Interviewer: What is the target?

Designer: Glutamyl-tRNA amidotransferase, possibly just one domain of it. The site is a helical surface with adjoining loops, and the binder is a nanobody.

Interviewer: The target sequence is MSLKDRLRDDSIAHLKAGNELEKTTLRNILSAIGTKEKSGKNPSELNDQDVENLLRKEVGNREETAGLAAKDGRTELAERELAEAAFISTYLPKMLDEAQAQDIVERIMAELAADHDLTMKDMGQAMKLVGAEIAGRFDGKAVSQMVRAKLG

The starting nanobody, numbered sequentially along its chain, is QVQLVESGGGLVQAGGSLRLSCAASGATSSLRIMTWFRQAPGKEREFVAAVSLKTGVTTYLPSVKGRFTISRDNAKNTVYLQMSSLKPEDTAVYYCGGIARGSGNPNDYYDYWGQGTQVTVSS

In silico complex, binder last:
């Protein structure tokens, strides 16, 4: 089941249950997905990574709006935006910790080294392989540093 | 690069109280929102409470509002959930969540959560 399908199914469930915050939030998320899929020269469906990226942006937008609303004394708006951000975040995958990210890097770099001695020429291929497995669950700058440490 | 560790769970009688703690370590300056969510057997994860680390604004699941209080101690990088007037339906694994801004793209937000702590409320 895709992440988009989960969001759609959950939207229906919350509508039936009368859960106003969740219902409204998911409706807005699904609308944003639809808008993104129709934009540009060649409309296309978002994959799970695209949906995750959209969800991260929607969390950030709500965090910003909550901050501005709080500064302006609009307490109810600030509380609602923060609640929506927190609810959206429950759909995001758990981030890897440093040990988990390091284990992935070490395993992939060892596999790559079985074919030849690693040098900085391998940085691009190494990042491609490591990035595909980490799938955005760890900070990319830190991943780059871990990979570089194994090349030298 | 944020690690979150929950503690303070346990068995408590209905009407009782518990205080959950969430200690944050690592790149804690990147944290923007701290959350508590819970998951009961056979149910989806449910948002419980959140606090903005920038503004101090808090928000709550309607069914816990007035009974639960989220608070923070920035000096200790710790967030608390004070739970009172506990009911059997509050029984769940409670997770501390942290929403952090990535170091590269300023619009990248990452969600961390810990291992969870069990809260059991007996009737």
């Amino acid at each position: 089941m895709s992440l988009k399908d989960r969001l759609r199914d959950d939207s229906i469930a919350h509508l039936k249950a009368g859960n106003e915050l969740e219902k409204t939030t998911l409706r807005n998320i699904l609308s944003a997905i639809g808008t993104k899929e129709k934009s540009g020269k060649n409309p296309s469906e978002l994959n799970d990574q695209d949906v995750e990226n959209l969800l991260r942006k929607e969390v950030g937008n709500r965090e910003e709006t909550a901050g501005l609303a709080a500064k302006d004394g609009r307490t109810e708006l600030a509380e609602r935006e923060l609640a929506e951000a927190a609810f959206i975040s429950t759909y995001l995958p758990k981030m890897l910790d440093e040990a988990q990210a390091q284990d992935i890097v070490e395993r992939i770099m060892a596999e790559l080294a079985a074919d030849h001695d690693l040098t900085m020429k391998d940085m691009g291929q190494a990042m491609k392989l490591v990035g595909a497995e980490i799938a955005g669950r760890f900070d990319g700058k830190a991943v780059s540093q871990m990979v570089r440490a194994k090349l030298g | 690069q944020v690690q979150l560790v929950e503690s303070g769970g346990g068995l408590v009688q209905a009407g009782g109280s518990l205080r959950l703690s969430c200690a944050a370590s690592g790149a804690t300056s990147s944290l923007r929102i701290m959350t508590w969510f819970r998951q009961a057997p056979g149910k989806e994860r449910e948002f419980v409470a959140a606090v903005s680390l920038k503004t101090g604004v808090t928000t709550y699941l309607p069914s816990v509002k007035g009974r639960f209080t989220i608070s923070r101690d920035n000096a200790k990088n710790t967030v608390y959930l004070q739970m009172s007037s506990l009911k059997p339906e509050d029984t769940a694994v409670y997770y501390c969540g942290g929403i952090a801004r990535g170091s590269g793209n300023p619009n990248d937000y990452y969600d961390y959560w810990g291992q969870g702590t069990q809260v059991t409320v007996s009737s």

How do they meet?

Designer: The binder's CDR2 lies against target Glu79, Leu82 and Ala83, while CDR3 reaches from target Arg56 to Met95. CDR1 and the framework also make contact. All the structures and binding effects here come from prediction, not laboratory measurement. Each design is compared with the template, the best one so far.

Interviewer: What does Thr59→Ile + Tyr110→Phe do?

Designer: In CDR2, Thr59 hydrogen-bonds to target Glu79's backbone and touches Leu82 and Ala83. In CDR3, Tyr110 rests on target Arg56 and Met95. Computed binding goes down sharply, with no reliable pose. Isoleucine may fit poorly against the helix, but either replacement could be responsible.

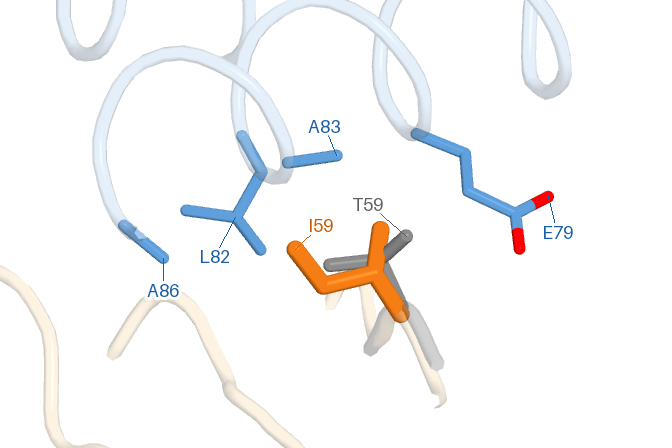
Thr59→Ile near target Glu79, Leu82 and Ala83, with the old side chain gray, the new one orange and target residues blue. Throughout, dashed lines are the polar contacts of just the one model drawn; the description keeps to bonds found in a majority of the models.

Interviewer: And Tyr110→Trp + Tyr112→Val?

Designer: Both CDR3 tyrosines touch target Met95. The predicted effect is negative, and the pose is uncertain. Valine may cover the methionine poorly, or tryptophan may be too bulky at 110.

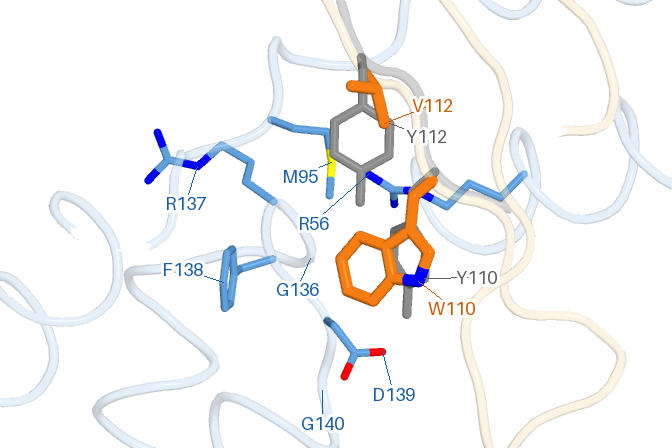
Tyr110→Trp + Tyr112→Val near target Arg56 and Met95.

Interviewer: What about Thr59→Arg + Asn107→Leu?

Designer: Thr59 sits against the target's Leu82 helix, while Asn107 in CDR3 only grazes target Arg56 and Lys57. The pair is computed to be strongly unfavorable. No dependable pose emerges, though arginine plausibly needs more room than position 59 offers.

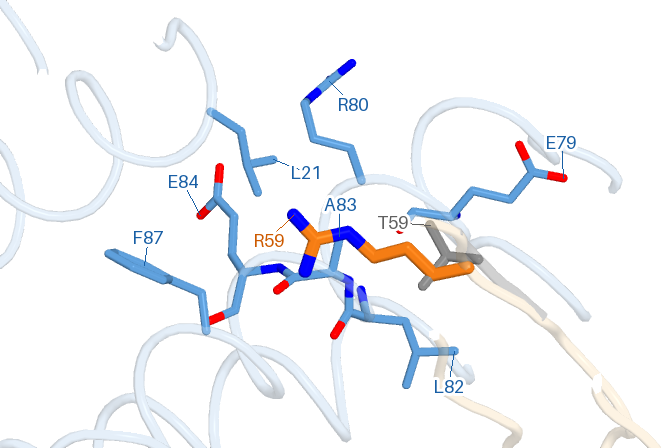
Thr59→Arg, laid onto the template's pose, near target Glu79, Leu82 and Ala83.

Interviewer: Ser103→Tyr?

Designer: This CDR3 serine has no lasting contact with the target. Computed binding goes down and the placement becomes uncertain. Contacts don't explain why.

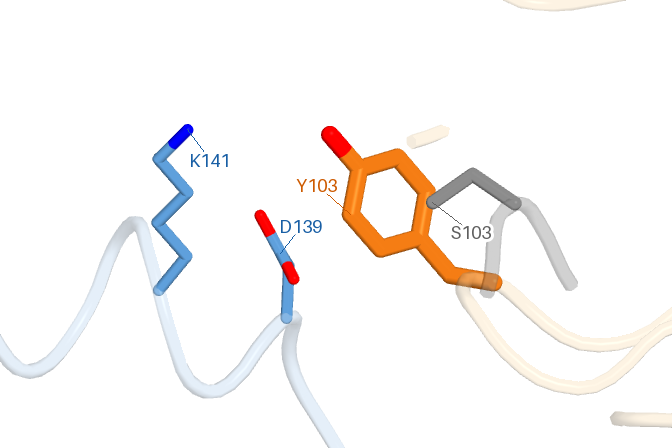
Ser103→Tyr near target Asp139 and Lys141.

Interviewer: How does Tyr110→Phe + Tyr112→Trp fare?

Designer: These again replace the rings on target Met95. The predicted effect is positive, and this becomes the template. Both new rings touch Met95, and Phe110 trades target Arg56 for Asp139, although binder Tyr109 and Asp111 lose backbone hydrogen bonds. Broader nonpolar cover of the methionine may outweigh those losses.

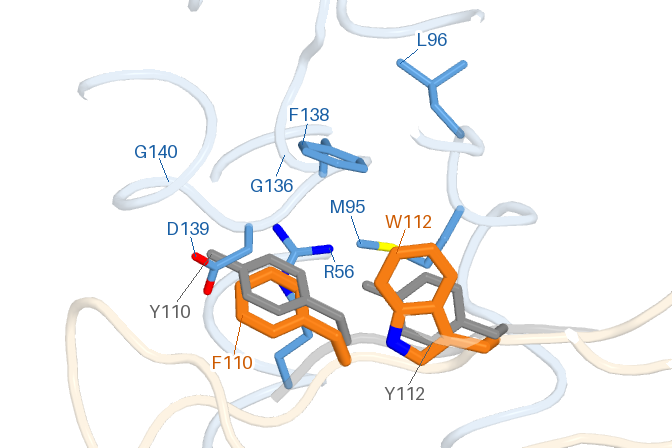
Tyr110→Phe + Tyr112→Trp near target Arg56, Met95 and Asp139.

Interviewer: And Asp111→Ile?

Designer: Asp111, between those rings, now only brushes target Ser89, Leu92 and Met95. The replacement is computed to be favorable and joins the template. Ile111 packs against Ser89, and binder Tyr109 regains its backbone bond to target Arg56. This largely nonpolar spot probably suits a hydrocarbon better than a carboxylate, which is costly to strip of water.

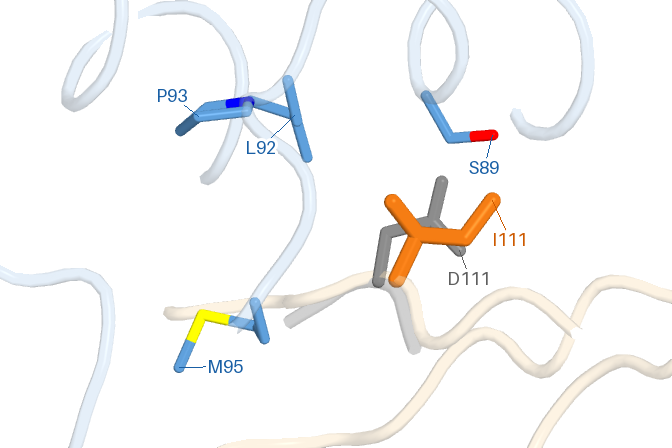
Asp111→Ile near target Ser89, Leu92 and Met95.

Interviewer: What happens with Val57→Asp?

Designer: Val57 in CDR2 lies on target Ala78 and Glu79. Computed binding goes down steeply, leaving no trustworthy pose. Aspartate probably sacrifices nonpolar packing while bringing negative charge next to the glutamate.

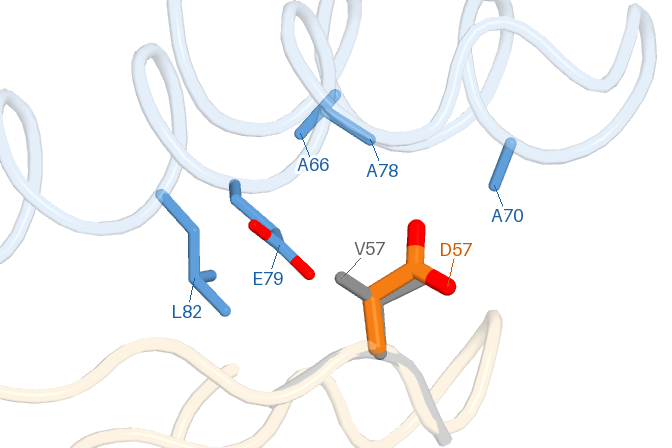
Val57→Asp, laid onto the template's pose, near target Ala78 and Glu79.

Interviewer: Arg32→Phe + Ser52→Leu?

Designer: Arg32 in CDR1 touches target Glu63, and Ser52 in CDR2 touches target Leu82. The predicted effect is negative. Both contacts persist and Leu52 adds target Ala66, but binder Tyr109 loses its hydrogen bond to Glu63. Leaving that acid with fewer polar partners may be the cost.

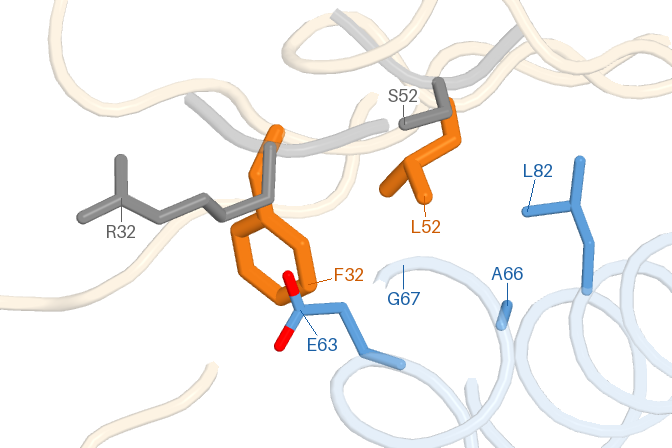
Arg32→Phe + Ser52→Leu near target Glu63, Ala66 and Leu82.

Interviewer: What about Ile99→Phe + Trp112→Phe?

Designer: Ile99 in CDR3 meets target Ser89, and Trp112 covers target Met95. Together they are computed to be very unfavorable. Phe99 additionally reaches target Val59 and Ala86, and Phe112 keeps Met95, so lost contacts don't explain it. Crowding at 99 is one possibility.

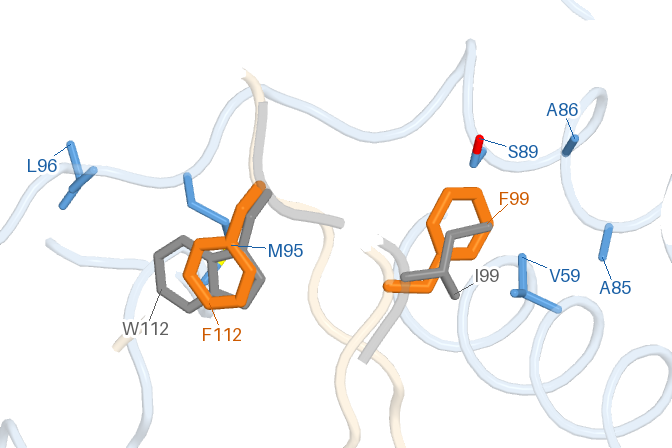
Ile99→Phe + Trp112→Phe near target Val59, Ala86, Ser89 and Met95.

Interviewer: And Asn107→Thr + Trp112→Met?

Designer: Asn107 skims the target's Arg56 helix, and Trp112 lies on target Met95. Computed binding is essentially unchanged, so the template stays. Thr107 remains peripheral and Met112 still touches Met95, suggesting that a long nonpolar chain can stand in for the ring.

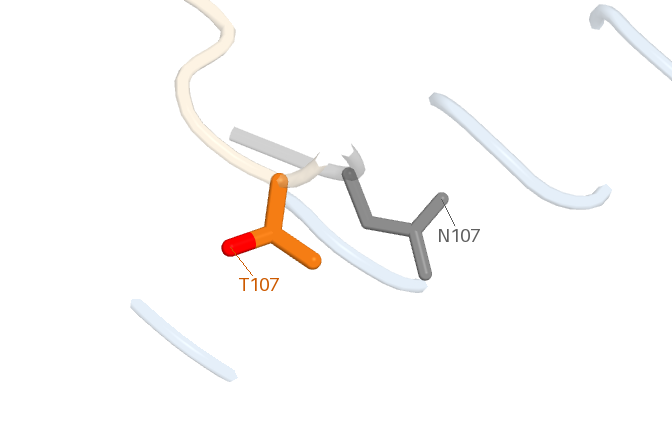
Asn107→Thr, with the old binder laid onto the new pose and no target residue near enough to draw.

Interviewer: Ile99→His?

Designer: Here the contact with target Ser89 is replaced on its own. The predicted effect is neutral, and isoleucine stays. His99 hydrogen-bonds to Ser89, but binder Tyr109 loses its bonds to target Arg56 and Glu63. Gain and loss may cancel.

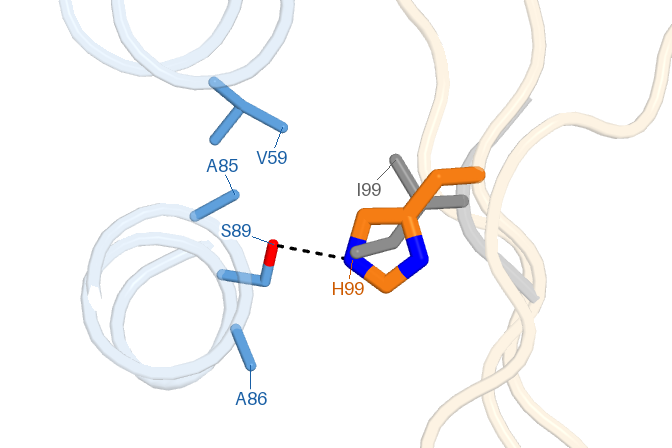
Ile99→His near target Val59, Ala86 and Ser89.

Interviewer: How about Ala50→Leu + Ile99→Ala?

Designer: Ala50 in CDR2 touches target Leu82, and Ile99 touches target Ser89. Computed binding goes down a long way, with no convincing pose. Leucine could crowd the helix, alanine could leave a hollow, or both.

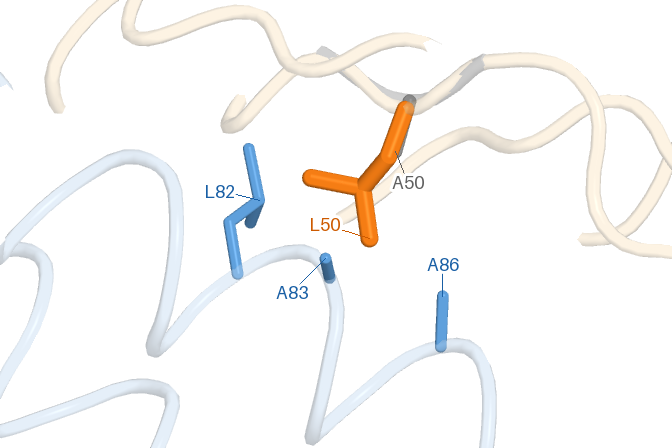
Ala50→Leu, laid onto the template's pose, near target Leu82, Ala83 and Ala86.

Interviewer: What does Thr59→Ala + Asp108→Gln do?

Designer: Thr59 has its bond to target Glu79, and Asp108 in CDR3 hardly reaches target Arg56. Computed binding goes up, making this the template. Ala59 gives up that bond but keeps target Leu82 and Ala83. Gln108 packs along target Arg56 and Lys57, and binder Phe47 gains target Phe87. Glutamine's longer reach may help, though neither replacement is isolated.

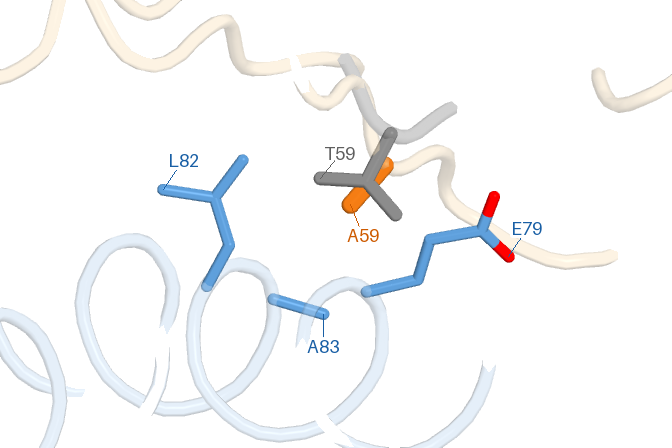
Thr59→Ala near target Glu79, Leu82 and Ala83.

Interviewer: And Phe110→Tyr?

Designer: Phe110 now contacts target Arg56, Met95, Gly136 and Arg137. Computed binding holds about level, and phenylalanine stays. Tyrosine keeps the same partners, so the ring seems to matter more than the hydroxyl. That hints that Trp112 drove the earlier paired gain.

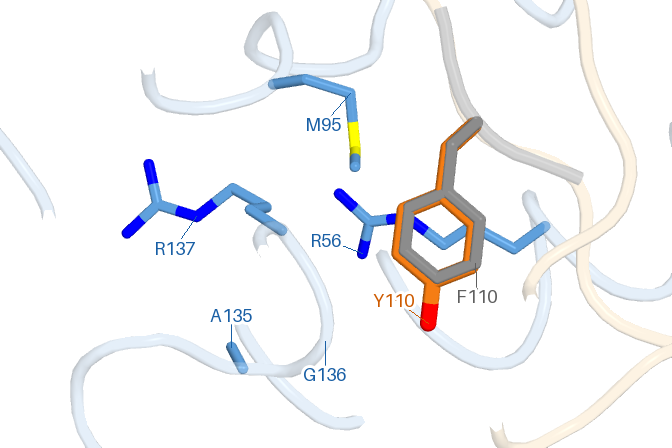
Phe110→Tyr near target Arg56, Met95, Gly136 and Arg137.

Interviewer: Ile99→Tyr?

Designer: Ile99 still rests on target Ser89. The replacement is computed to be unfavorable. Tyr99 hydrogen-bonds to the backbone of target Arg56 and Gly60, but binder Gln108 loses its packing on Arg56 and Tyr109 its backbone bond there. The large ring may be displacing its CDR3 neighbors.

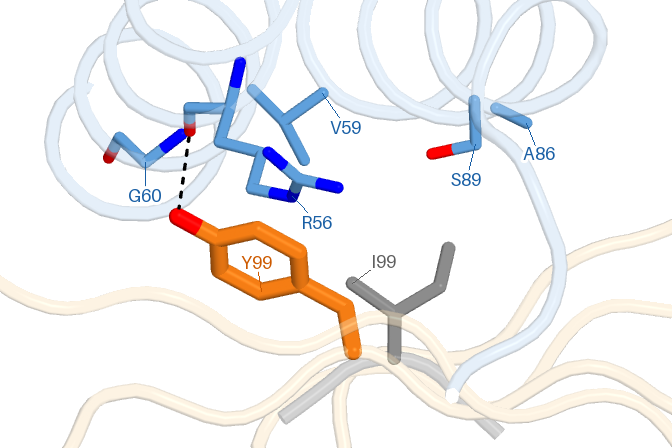
Ile99→Tyr near target Arg56, Val59, Gly60 and Ser89.

Interviewer: What about Ser52→Asn + Ala59→Leu?

Designer: Both small residues lie against target Leu82. The predicted effect is strongly negative. Asn52 makes only glancing contact. Leu59 keeps target Leu82 and Ala83, but binder framework residues Arg45 and Phe47 lose their packing on target Thr90 and Ala83, respectively. Added bulk may lever the framework away.

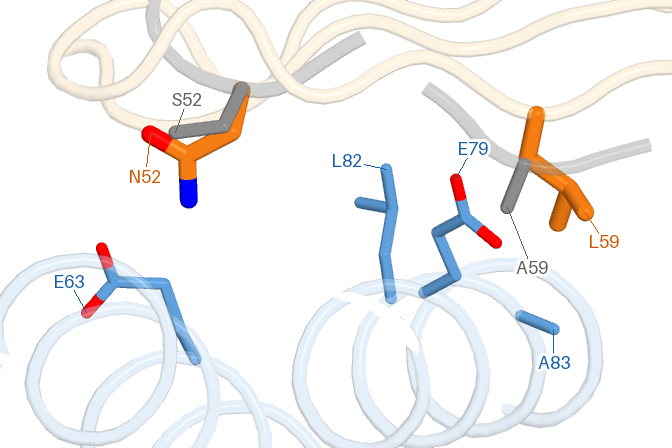
Ser52→Asn + Ala59→Leu near target Glu63, Leu82 and Ala83.

Interviewer: And Arg32→Ser + Phe110→Leu?

Designer: Arg32 touches target Glu63, while Phe110 spans from target Arg56 to the Gly136 loop. Computed binding goes down. Ser32 hydrogen-bonds to Glu63, but Leu110, though keeping target Met95 and gaining Asp139, lets go of Arg56, Gly136 and Arg137. Losing the ring, the arginine's charge or both could explain it.

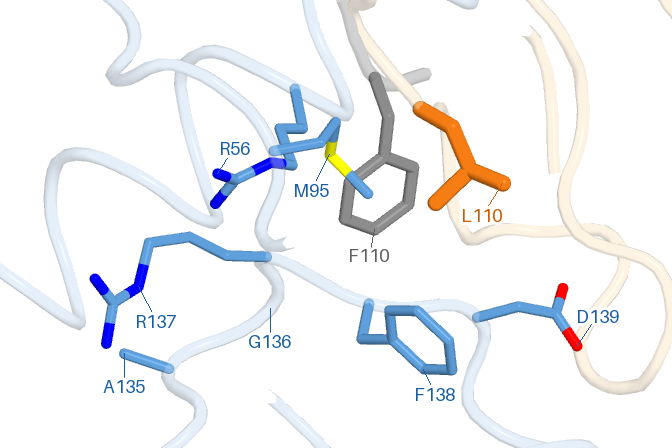
Phe110→Leu near target Arg56, Met95, Gly136 and Asp139.

Interviewer: Val57→Leu + Ala59→Thr?

Designer: Val57 contacts target Ala78 and Glu79, and Ala59 contacts target Leu82 and Ala83. The predicted effect is negligible, so the template stands. Leu57 keeps valine's partners and Thr59 restores the Glu79 bond, while binder Ala50 loses Leu82. Threonine and alanine both seem acceptable, which points tentatively to Gln108 for the earlier gain.

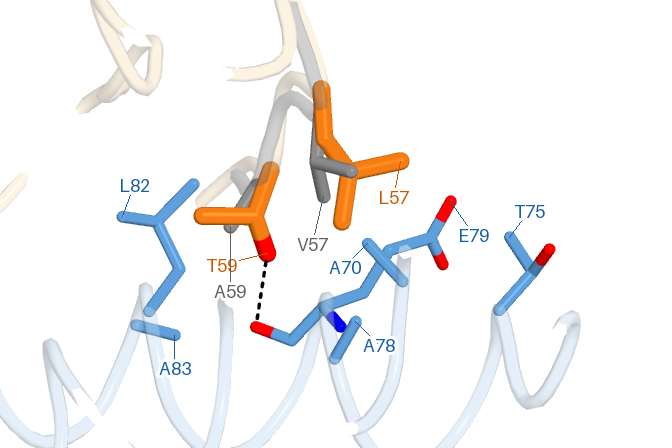
Val57→Leu + Ala59→Thr near target Ala78, Glu79, Leu82 and Ala83.

Interviewer: Which design is best overall?

Designer: The one carrying Thr59→Ala + Asp108→Gln + Tyr110→Phe + Asp111→Ile + Tyr112→Trp. Its computed binding is far above that of the starting design, and its interface is predicted with confidence.

Its sequence is QVQLVESGGGLVQAGGSLRLSCAASGATSSLRIMTWFRQAPGKEREFVAAVSLKTGVTAYLPSVKGRFTISRDNAKNTVYLQMSSLKPEDTAVYYCGGIARGSGNPNQYFIWWGQGTQVTVSS

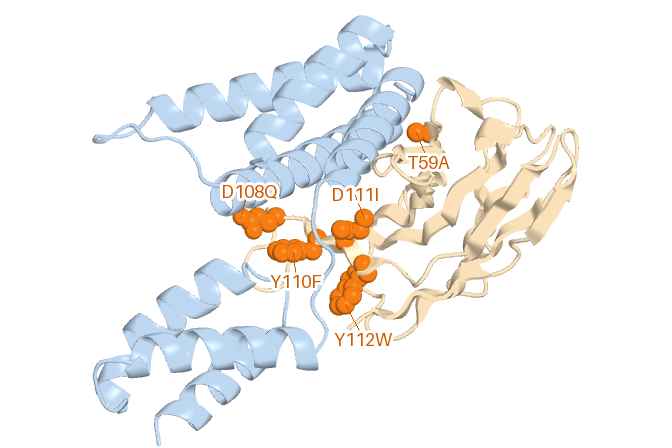
The final complex, with the target pale blue, the binder pale orange and side chains differing from the start as orange spheres.

Interviewer: What does this target want from a binder?

Designer: Around target Met95, the predictions favor a nonpolar CDR3 stretch: phenylalanine or tyrosine at 110, isoleucine over aspartate at 111, and tryptophan or perhaps methionine at 112. Along the target's Arg56 helix, the best design uses Gln108 and Tyr109, with Tyr109 and Arg32 meeting target Glu63. Position 99 accepts isoleucine or histidine.

Against the target's Leu82 helix, they favor small residues at binder positions 50, 52 and 59, and a nonpolar one at 57. Framework Arg45, Phe47 and Trp113 complete the interface.

They disfavor aspartate at 57 and tyrosine at 99 or 103. Bulk facing target Leu82 also looks risky, though that evidence comes only from paired replacements.